Designing a nanobody against a ubiquinol-cytochrome c chaperone domain

The target is a ubiquinol-cytochrome c chaperone domain-containing protein from Alphaproteobacteria. Its site is mostly helical and mixes hydrophobic and charged side chains.

Target sequence: MPWSLKPLADLLPWGGPWGSGAPQADDLYDAIMAQARLPIYYQRLGVPDTLNGRFVMLSLHLFAVLHRLKEAGGQDAAKTRTAPQTMARATAQALSDRFAADMETVLREIGTGDLAVPKKVRKLVAQGASLLEGYERAVAAGGDALEVAIADALPLDASPARAASAQLTPYMSQVLQDLSAQPLEAICKGRIRFPELSSA

Starting nanobody: QVQLVESGGGLVQPGGSLRLSCAASRSVSSFFYVGWYRQAPGKERESVASHFRRRPPQYADSVKGRFTISRDNAKNTVYLQMNSLKPEDTAVYYCTTFPGLFSPFSWGQGTQVTVSS

Predicted complex (target, then binder):
């Protein structure tokens, strides 16, 4: 898959600069993160306001946008690419780089020792990659696969996880549909729209 | 954790103005998110105004053009300026924040706003 998080793992502190990607993706990244951190998920939809619950919500919204950019980015094997395809690929890489940099920031914020940070960042990035791959398979499979994947990712017991996922899945399906319909150039500039959440 | 204390609520006539204050125990300049929510009796808590990082402030449609969120870094305080108040603005108003992208939400205790003749 052309948009795997594999390049993200290679950008860990040993081998690459954090946040050195395209500055134009900063507005898009902030739009994604602002939507993913809305209080409604934690107050009404049953997502735990814990590090893991916040990570799941951030990863899920990041997935939706990366999925849209993958759709626009063309084949990995292609020898030449259009300007929009190049923009989509550069934007996806910049988002992934920003997410990895934020993993380091959060680990330091919660008091992780400086010597342990690189290993724990690598572990969180691998967890994010695994979630994104699972969501890609679930979207491709159709049916209730996305609902199952979201429930499995939530840090909850089985029954409350299924309940939260049952509310999140229609919303995420609408996010994917809406992003598919929005112009690529607007998305890359951070001018994206997310659906409103219904009152529960 | 960040402690938040709201003040500035009270009784006001329709068309009047109030400014709510939210005093924070830490610097508000570093907060990723500041927000004002309200809850009327028998209703769910709803977003009124919010500000995430360097993005433009966001407002509920029902308050656009009448309410303004702002920060005063020198006083570690977030404000909600409420103009042209209507009876439907009657609610307990809460401020909320998270200082970092993965930080938990902090909530204040709320301040009552009553708009009545």
């Amino acid at each position: 898959m052309p948009w795997s998080l594999k390049p993200l793992a290679d950008l860990l502190p040993w081998g690459g600069p954090w946040g050195s990607g395209a500055p134009q993706a900063d507005d898009l990244y902030d739009a994604i993160m602002a939507q993913a951190r809305l209080p409604i998920y934690y107050q009404r939809l049953g997502v735990p306001d814990t590090l893991n619950g916040r990570f799941v919500m951030l990863s899920l919204h990041l997935f939706a946008v990366l999925h849209r950019l993958k759709e626009a980015g063309g084949q990995d094997a292609a020898k030449t690419r259009t300007a929009p395809q190049t923009m989509a690929r550069a934007t996806a890489q910049a988002l992934s780089d920003r997410f990895a940099a934020d993993m380091e920031t959060v680990l330091r914020e919660i008091g992780t020792g400086d010597l342990a940070v690189p290993k724990k960042v690598r572990k969180l990035v691998a967890q994010g990659a695994s979630l994104l791959e699972g969501y890609e398979r679930a979207v491709a499979a159709g049916g209730d696969a996305l609902e199952v994947a979201i429930a499995d990712a939530l840090p909850l017991d089985a029954s409350p996880a299924r309940a939260a996922s049952a509310q999140l899945t229609p919303y995420m399906s609408q996010v994917l549909q809406d992003l598919s319909a929005q112009p690529l150039e607007a998305i890359c500039k951070g001018r994206i729209r997310f659906p409103e959440l219904s009152s529960a | 954790q960040v402690q938040l204390v709201e003040s500035g609520g009270g009784l006001v006539q329709p068309g009047g103005s109030l400014r709510l204050s939210c005093a924070a125990s830490r610097s508000v300049s570093s907060f990723f998110y500041v927000g004002w929510y309200r809850q009327a009796p028998g209703k769910e808590r709803e977003s009124v105004a919010s500000h995430f990082r360097r993005r433009p402030p966001q407002y509920a449609d029902s308050v656009k053009g009448r309410f303004t969120i702002s920060r005063d870094n020198a006083k570690n305080t977030v404000y909600l300026q409420m103009n042209s108040l209507k009876p439907e603005d009657t609610a307990v108003y809460y401020c909320t924040t998270f200082p970092g992208l993965f930080s938990p939400f902090s909530w204040g205790q709320g301040t009552q706003v009553t708009v009545s003749s």

Residues are numbered sequentially along each chain, not by an antibody scheme. Every structure and binding outcome here is a prediction model's judgment, not a measurement. Each mutant edits the parent sequence, meaning the best nanobody so far.

1. Problem: F52 in CDR2 touches target D30, M33 and A34, while F102 in CDR3 sits among target L51, F55, L58 and V106. What does F52→L + F102→L do? Solution: Computed binding goes down sharply, and no reliable pose emerges. Leucine may be too small to replace one or both rings.

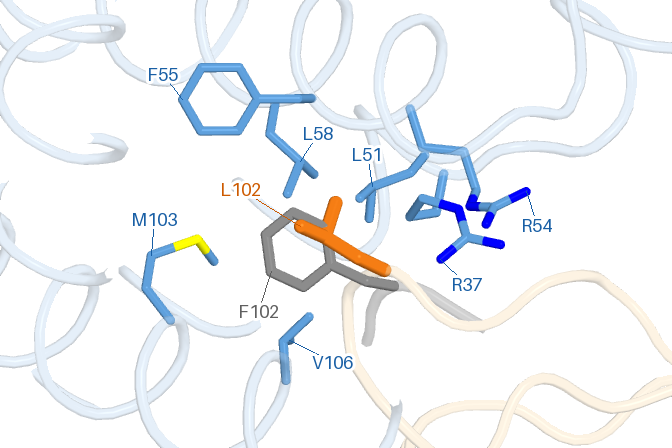
F102→L, with the old side chain gray, the new one orange and target residues, including L51, F55 and V106, blue. Here and below, any dashes link polar atoms that lie close in one sampled model; the description keeps to bonds found in a majority of the models.

2. Problem: Binder F52 and R55 both touch target D30, and L101 in CDR3 meets target M33, L58 and D102. How does F52→D + R55→F + L101→I fare? Solution: By the model, it is far less likely to bind, and its placement is uncertain. The new aspartate may repel target D30.

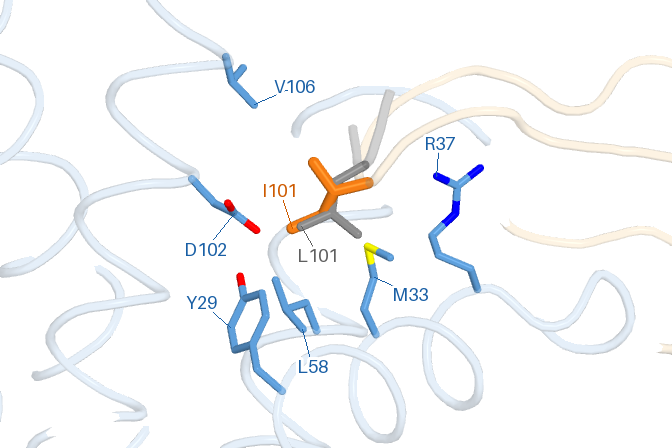
L101→I near target M33, L58 and D102.

3. Problem: In CDR3, F98 rests against target R37, and S103 makes a backbone hydrogen bond with it. What follows from F98→K + S103→E? Solution: Computed binding goes far down, without a dependable pose. Lysine beside that arginine plausibly brings charge repulsion.

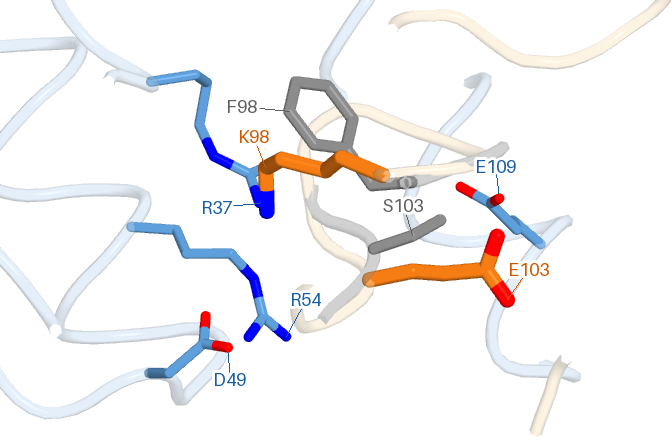
F98→K + S103→E, overlaid on the parent's pose, with target R37, D49, R54 and E109.

4. Problem: V34 in CDR1 has no steady target contact, while binder F98 lies against target R37. Does V34→T + F98→Q help? Solution: The model finds this mutant much less likely to bind and cannot place it reliably. Glutamine may cover the arginine less well than a hydrophobic group.

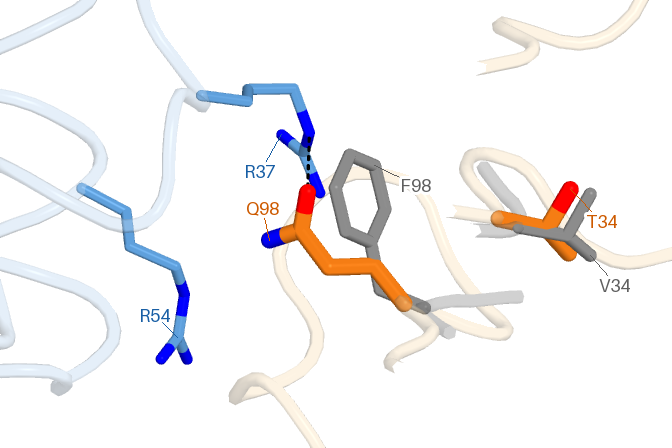
V34→T + F98→Q with target R37 and R54.

5. Problem: Binder R53, in CDR2, forms a salt bridge with target D30. In CDR3, F98 touches target R37, and F105 touches target R37, P39 and Y42. What about R53→F + F98→W + F105→M? Solution: Computed binding drops steeply, leaving the pose unresolved. Removing the salt bridge or crowding target R37 could contribute.

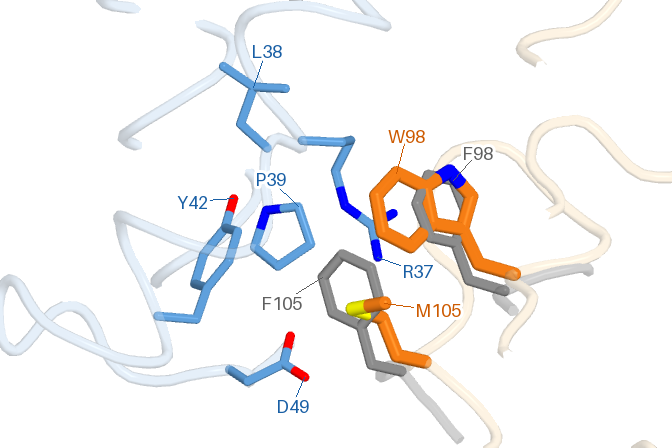
F98→W + F105→M near target R37, P39 and Y42.

6. Problem: Binder F98 covers target R37, and binder F102 fills the hydrophobic pocket around target L58. How does F98→D + F102→M compare? Solution: It is far less likely to bind, by the model. The aspartate forms salt bridges with target R37 and R54, but methionine loses target F55 and the backbone hydrogen bond to R54. Binder L101, S103 and P104 also lose contacts. The new charge pairs apparently cannot compensate.

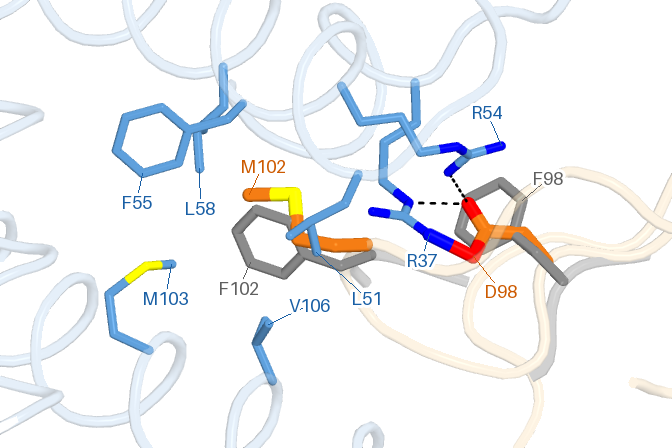
F98→D + F102→M with target R37, R54, F55 and L58.

7. Problem: Binder F52 lies along target D30, M33 and A34, and binder R53 pairs with that aspartate. What does F52→R + R53→G do? Solution: Computed binding goes down heavily, with no trustworthy pose. Shifting the arginine may sacrifice both the ring's packing and the salt bridge.

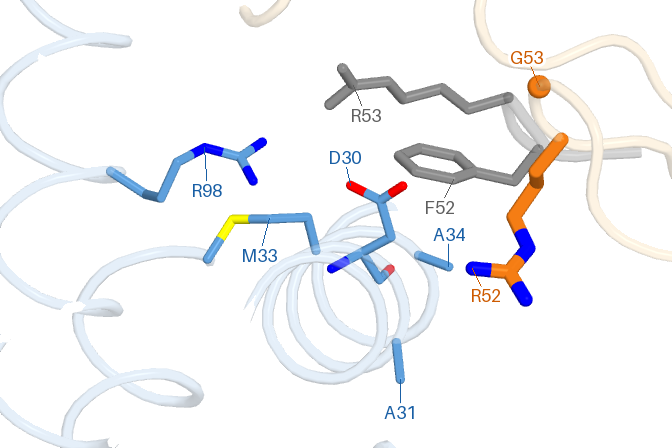
F52→R + R53→G, overlaid on the parent's pose, near target D30, M33 and A34.

8. Problem: Binder S103 has a backbone hydrogen bond to target R37, and binder P104 leans on target R54. Is S103→W + P104→L an improvement? Solution: By the model, binding becomes much less likely. Tryptophan adds a hydrogen bond to target E109 and leucine reaches target D49, but binder F105 loses its backbone bond to D49. Added bulk or the missing proline may distort the loop.

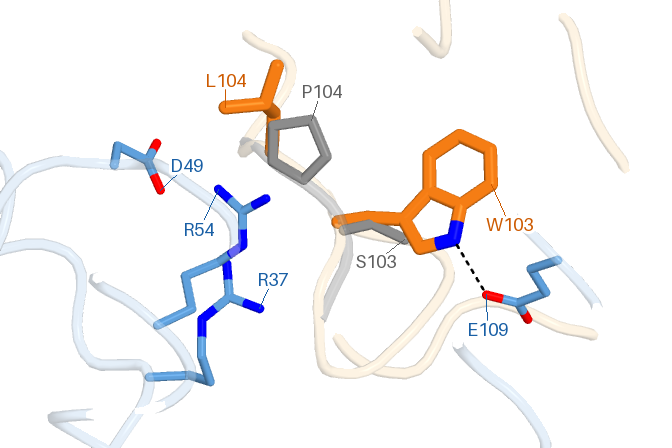
S103→W + P104→L with target R37, D49, R54 and E109.

9. Problem: Binder F52, S103 and P104 contact target A34, R37 and R54, respectively. What happens with F52→G + S103→G + P104→G? Solution: Computed binding goes far down, and the model settles on no pose. Glycines remove packing surface and probably loosen CDR3.

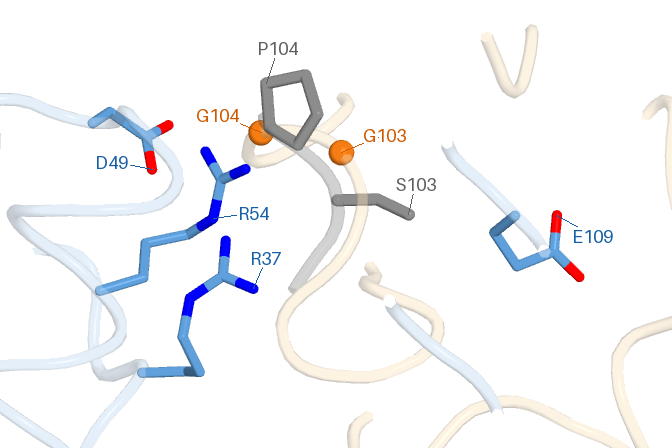
S103→G + P104→G near target R37, D49 and R54.

10. Problem: Binder L101 touches target M33, binder F102 occupies the pocket, and binder F105 meets target P39 and Y42. How does L101→I + F102→K + F105→Y do? Solution: The model rates it far less likely to bind and offers no firm placement. Burying lysine's charge among hydrophobic residues is a likely cost.

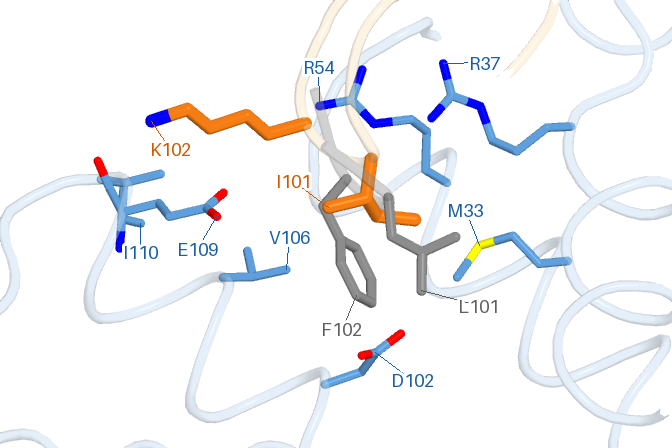
L101→I + F102→K with target M33, R54, V106 and E109.

11. Problem: Binder F98 contacts target R37, and binder L101 contacts target M33, L58 and D102. What does F98→L + L101→K bring? Solution: Computed binding goes up, and this mutant becomes the parent sequence. Leucine still covers target R37. Lysine gains a salt bridge with target D102 and a backbone hydrogen bond to target E109, while binder F32 and Y33 gain packing. These gains may outweigh lysine's closeness to target R98 and the loss of binder R53's salt bridge, though neither edit is tested alone.

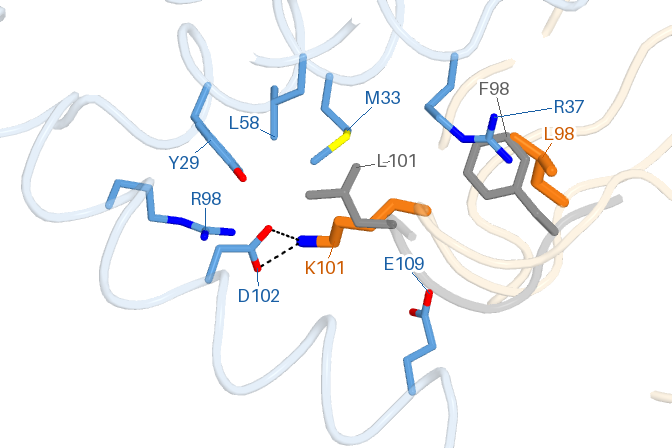
F98→L + L101→K with target M33, R37, R98, D102 and E109.

12. Problem: Y33 in CDR1 rests on target P39, and binder F102 sits in the pocket. What comes of Y33→D + F102→Y? Solution: Computed binding falls a long way, and the pose is uncertain. Aspartate may forfeit the proline contact, and tyrosine's hydroxyl may fit the pocket poorly.

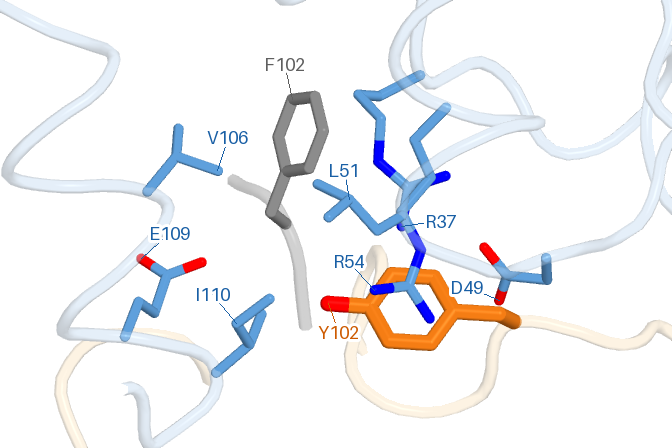
F102→Y, overlaid on the parent's pose, near target L51, R54 and V106.

13. Problem: Binder L98 and S103 contact target R37, and binder F105 touches target R37, P39, Y42 and D49. Does L98→F + S103→G + F105→D help? Solution: The mutant is much less likely to bind, by the model, and lacks a reliable pose. Repulsion between the new aspartate and target D49 is one possible cause.

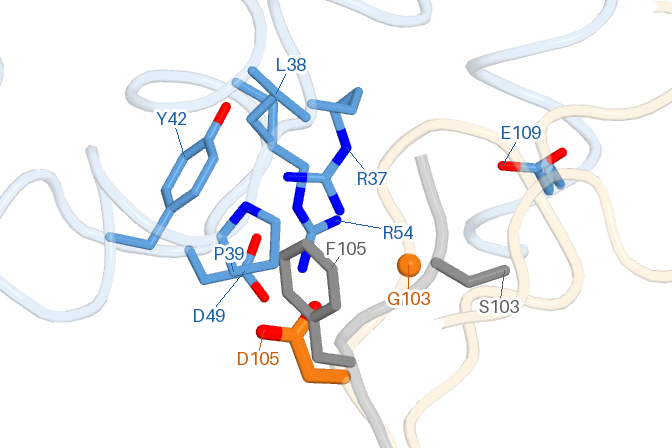
S103→G + F105→D, overlaid on the parent's pose, with target R37, P39, Y42 and D49.

14. Problem: Binder F52 touches target A34 and L38, binder K101 pairs with target D102, and binder F102 fills the pocket. What about F52→L + K101→I + F102→W? Solution: Computed binding goes down sharply. Tryptophan stays in the pocket and reaches target F99 and D102, but the lysine's salt bridge disappears, leucine misses target L38, and binder Y33 leaves target P39. Those losses may dominate.

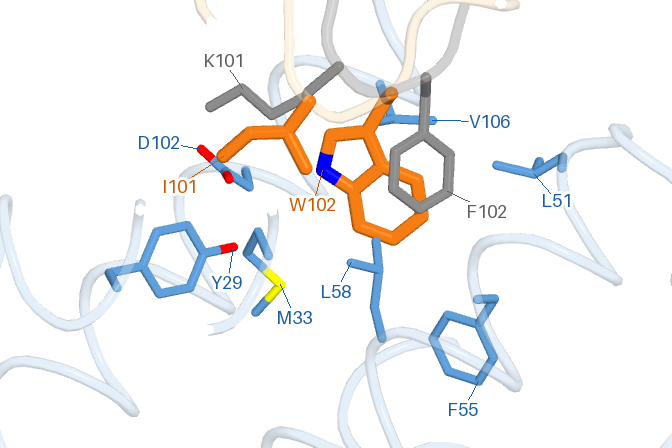
K101→I + F102→W with target Y29, M33, F55 and D102.

15. Problem: F32 in CDR1 touches target M33 and R37, while P99 in CDR3 has no steady contact. How does F32→Y + P99→A fare? Solution: It is more likely to bind, by the model, and both edits enter the parent sequence. Tyrosine hydrogen-bonds to the backbone of target A34, which may help anchor CDR1, although binder K101 loses its packing against target D102. Alanine makes no steady contact, so contacts cannot explain any part it plays.

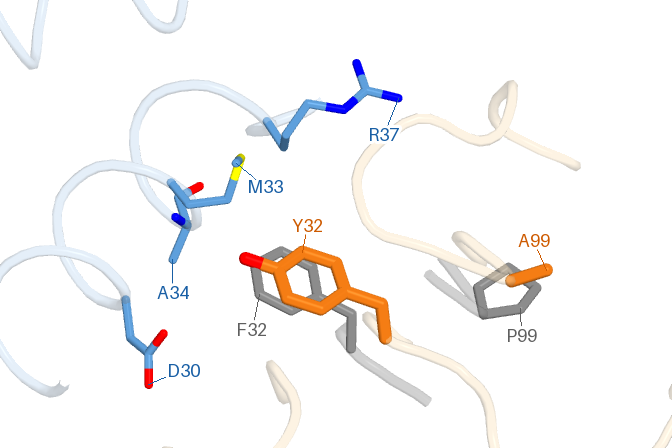
F32→Y + P99→A with target D30, M33, A34 and R37.

16. Problem: P57 in CDR2 has no steady contact, binder F102 occupies the pocket, and binder F105 touches target R37, P39 and Y42. What does P57→I + F102→W + F105→T do? Solution: Computed binding goes up, making this the parent sequence. Tryptophan extends the packing to target D102 and M103 and hydrogen-bonds to D102. Threonine keeps target P39 and adds a hydrogen bond to target D49, while isoleucine makes no steady contact. A fuller pocket and new polar bonds may explain the gain. Mutant 14 also carries this tryptophan, so the accompanying residues appear to matter.

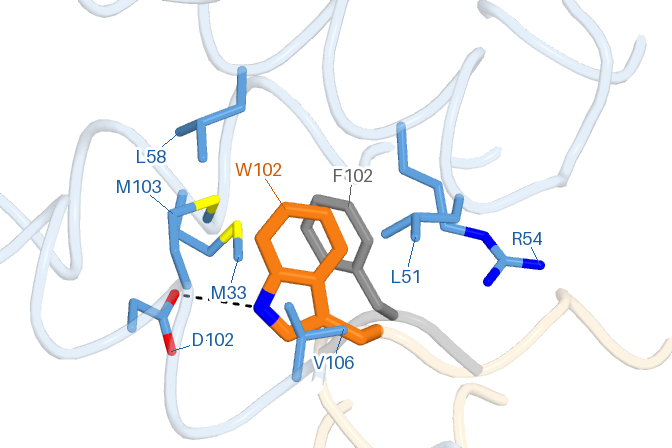
F102→W among target M33, L51, L58, D102 and M103.

17. Problem: Binder Y33 lies on target P39, and binder F52 on target A34, R37 and L38. What follows from Y33→N + F52→T? Solution: By the model, it is less likely to bind, so the parent sequence stays. Asparagine has no steady contact and threonine keeps only target A34, suggesting that the smaller side chains cover too little surface.

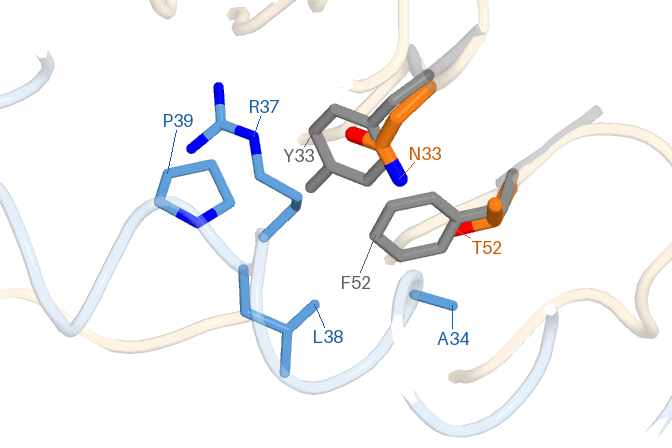
Y33→N + F52→T with target A34, R37, L38 and P39.

The best design is mutant 16, carrying F32→Y + P57→I + F98→L + P99→A + L101→K + F102→W + F105→T. By the model, it is far more likely to bind than the starting nanobody.

Final sequence: QVQLVESGGGLVQPGGSLRLSCAASRSVSSFYYVGWYRQAPGKERESVASHFRRRPIQYADSVKGRFTISRDNAKNTVYLQMNSLKPEDTAVYYCTTLAGKWSPTSWGQGTQVTVSS

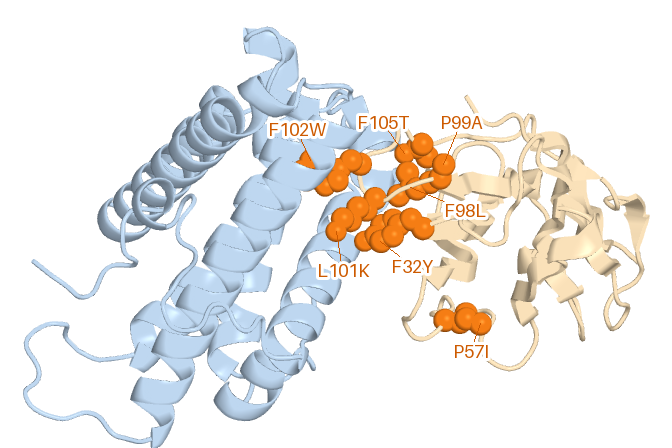
The final complex, with the target pale blue, the binder pale orange and side chains that differ from the start as orange spheres.

The predictions favor an interface carried by CDR3, although every mutant combines edits, so individual preferences remain inferences. Binder position 102 suits tryptophan or phenylalanine in the pocket of target L51, F55, L58 and V106. Around it, the favored binder residues are lysine at 101 to pair with target D102, leucine at 98 against target R37, and threonine at 105 to bond with target D49, with S103 and P104 retained. Aromatic rings at binder 32, 33 and 52 suit the target stretch from A34 to P39, while framework Y37, E44 and W107 meet target P39 to R44.

The predictions argue against shrinking or charging binder 52 or 102, making 98 polar, placing an acid beside target D30 or D49, and putting glycine at binder 103 or 104. They favor new polar bonds where the existing packing and loop shape largely survive.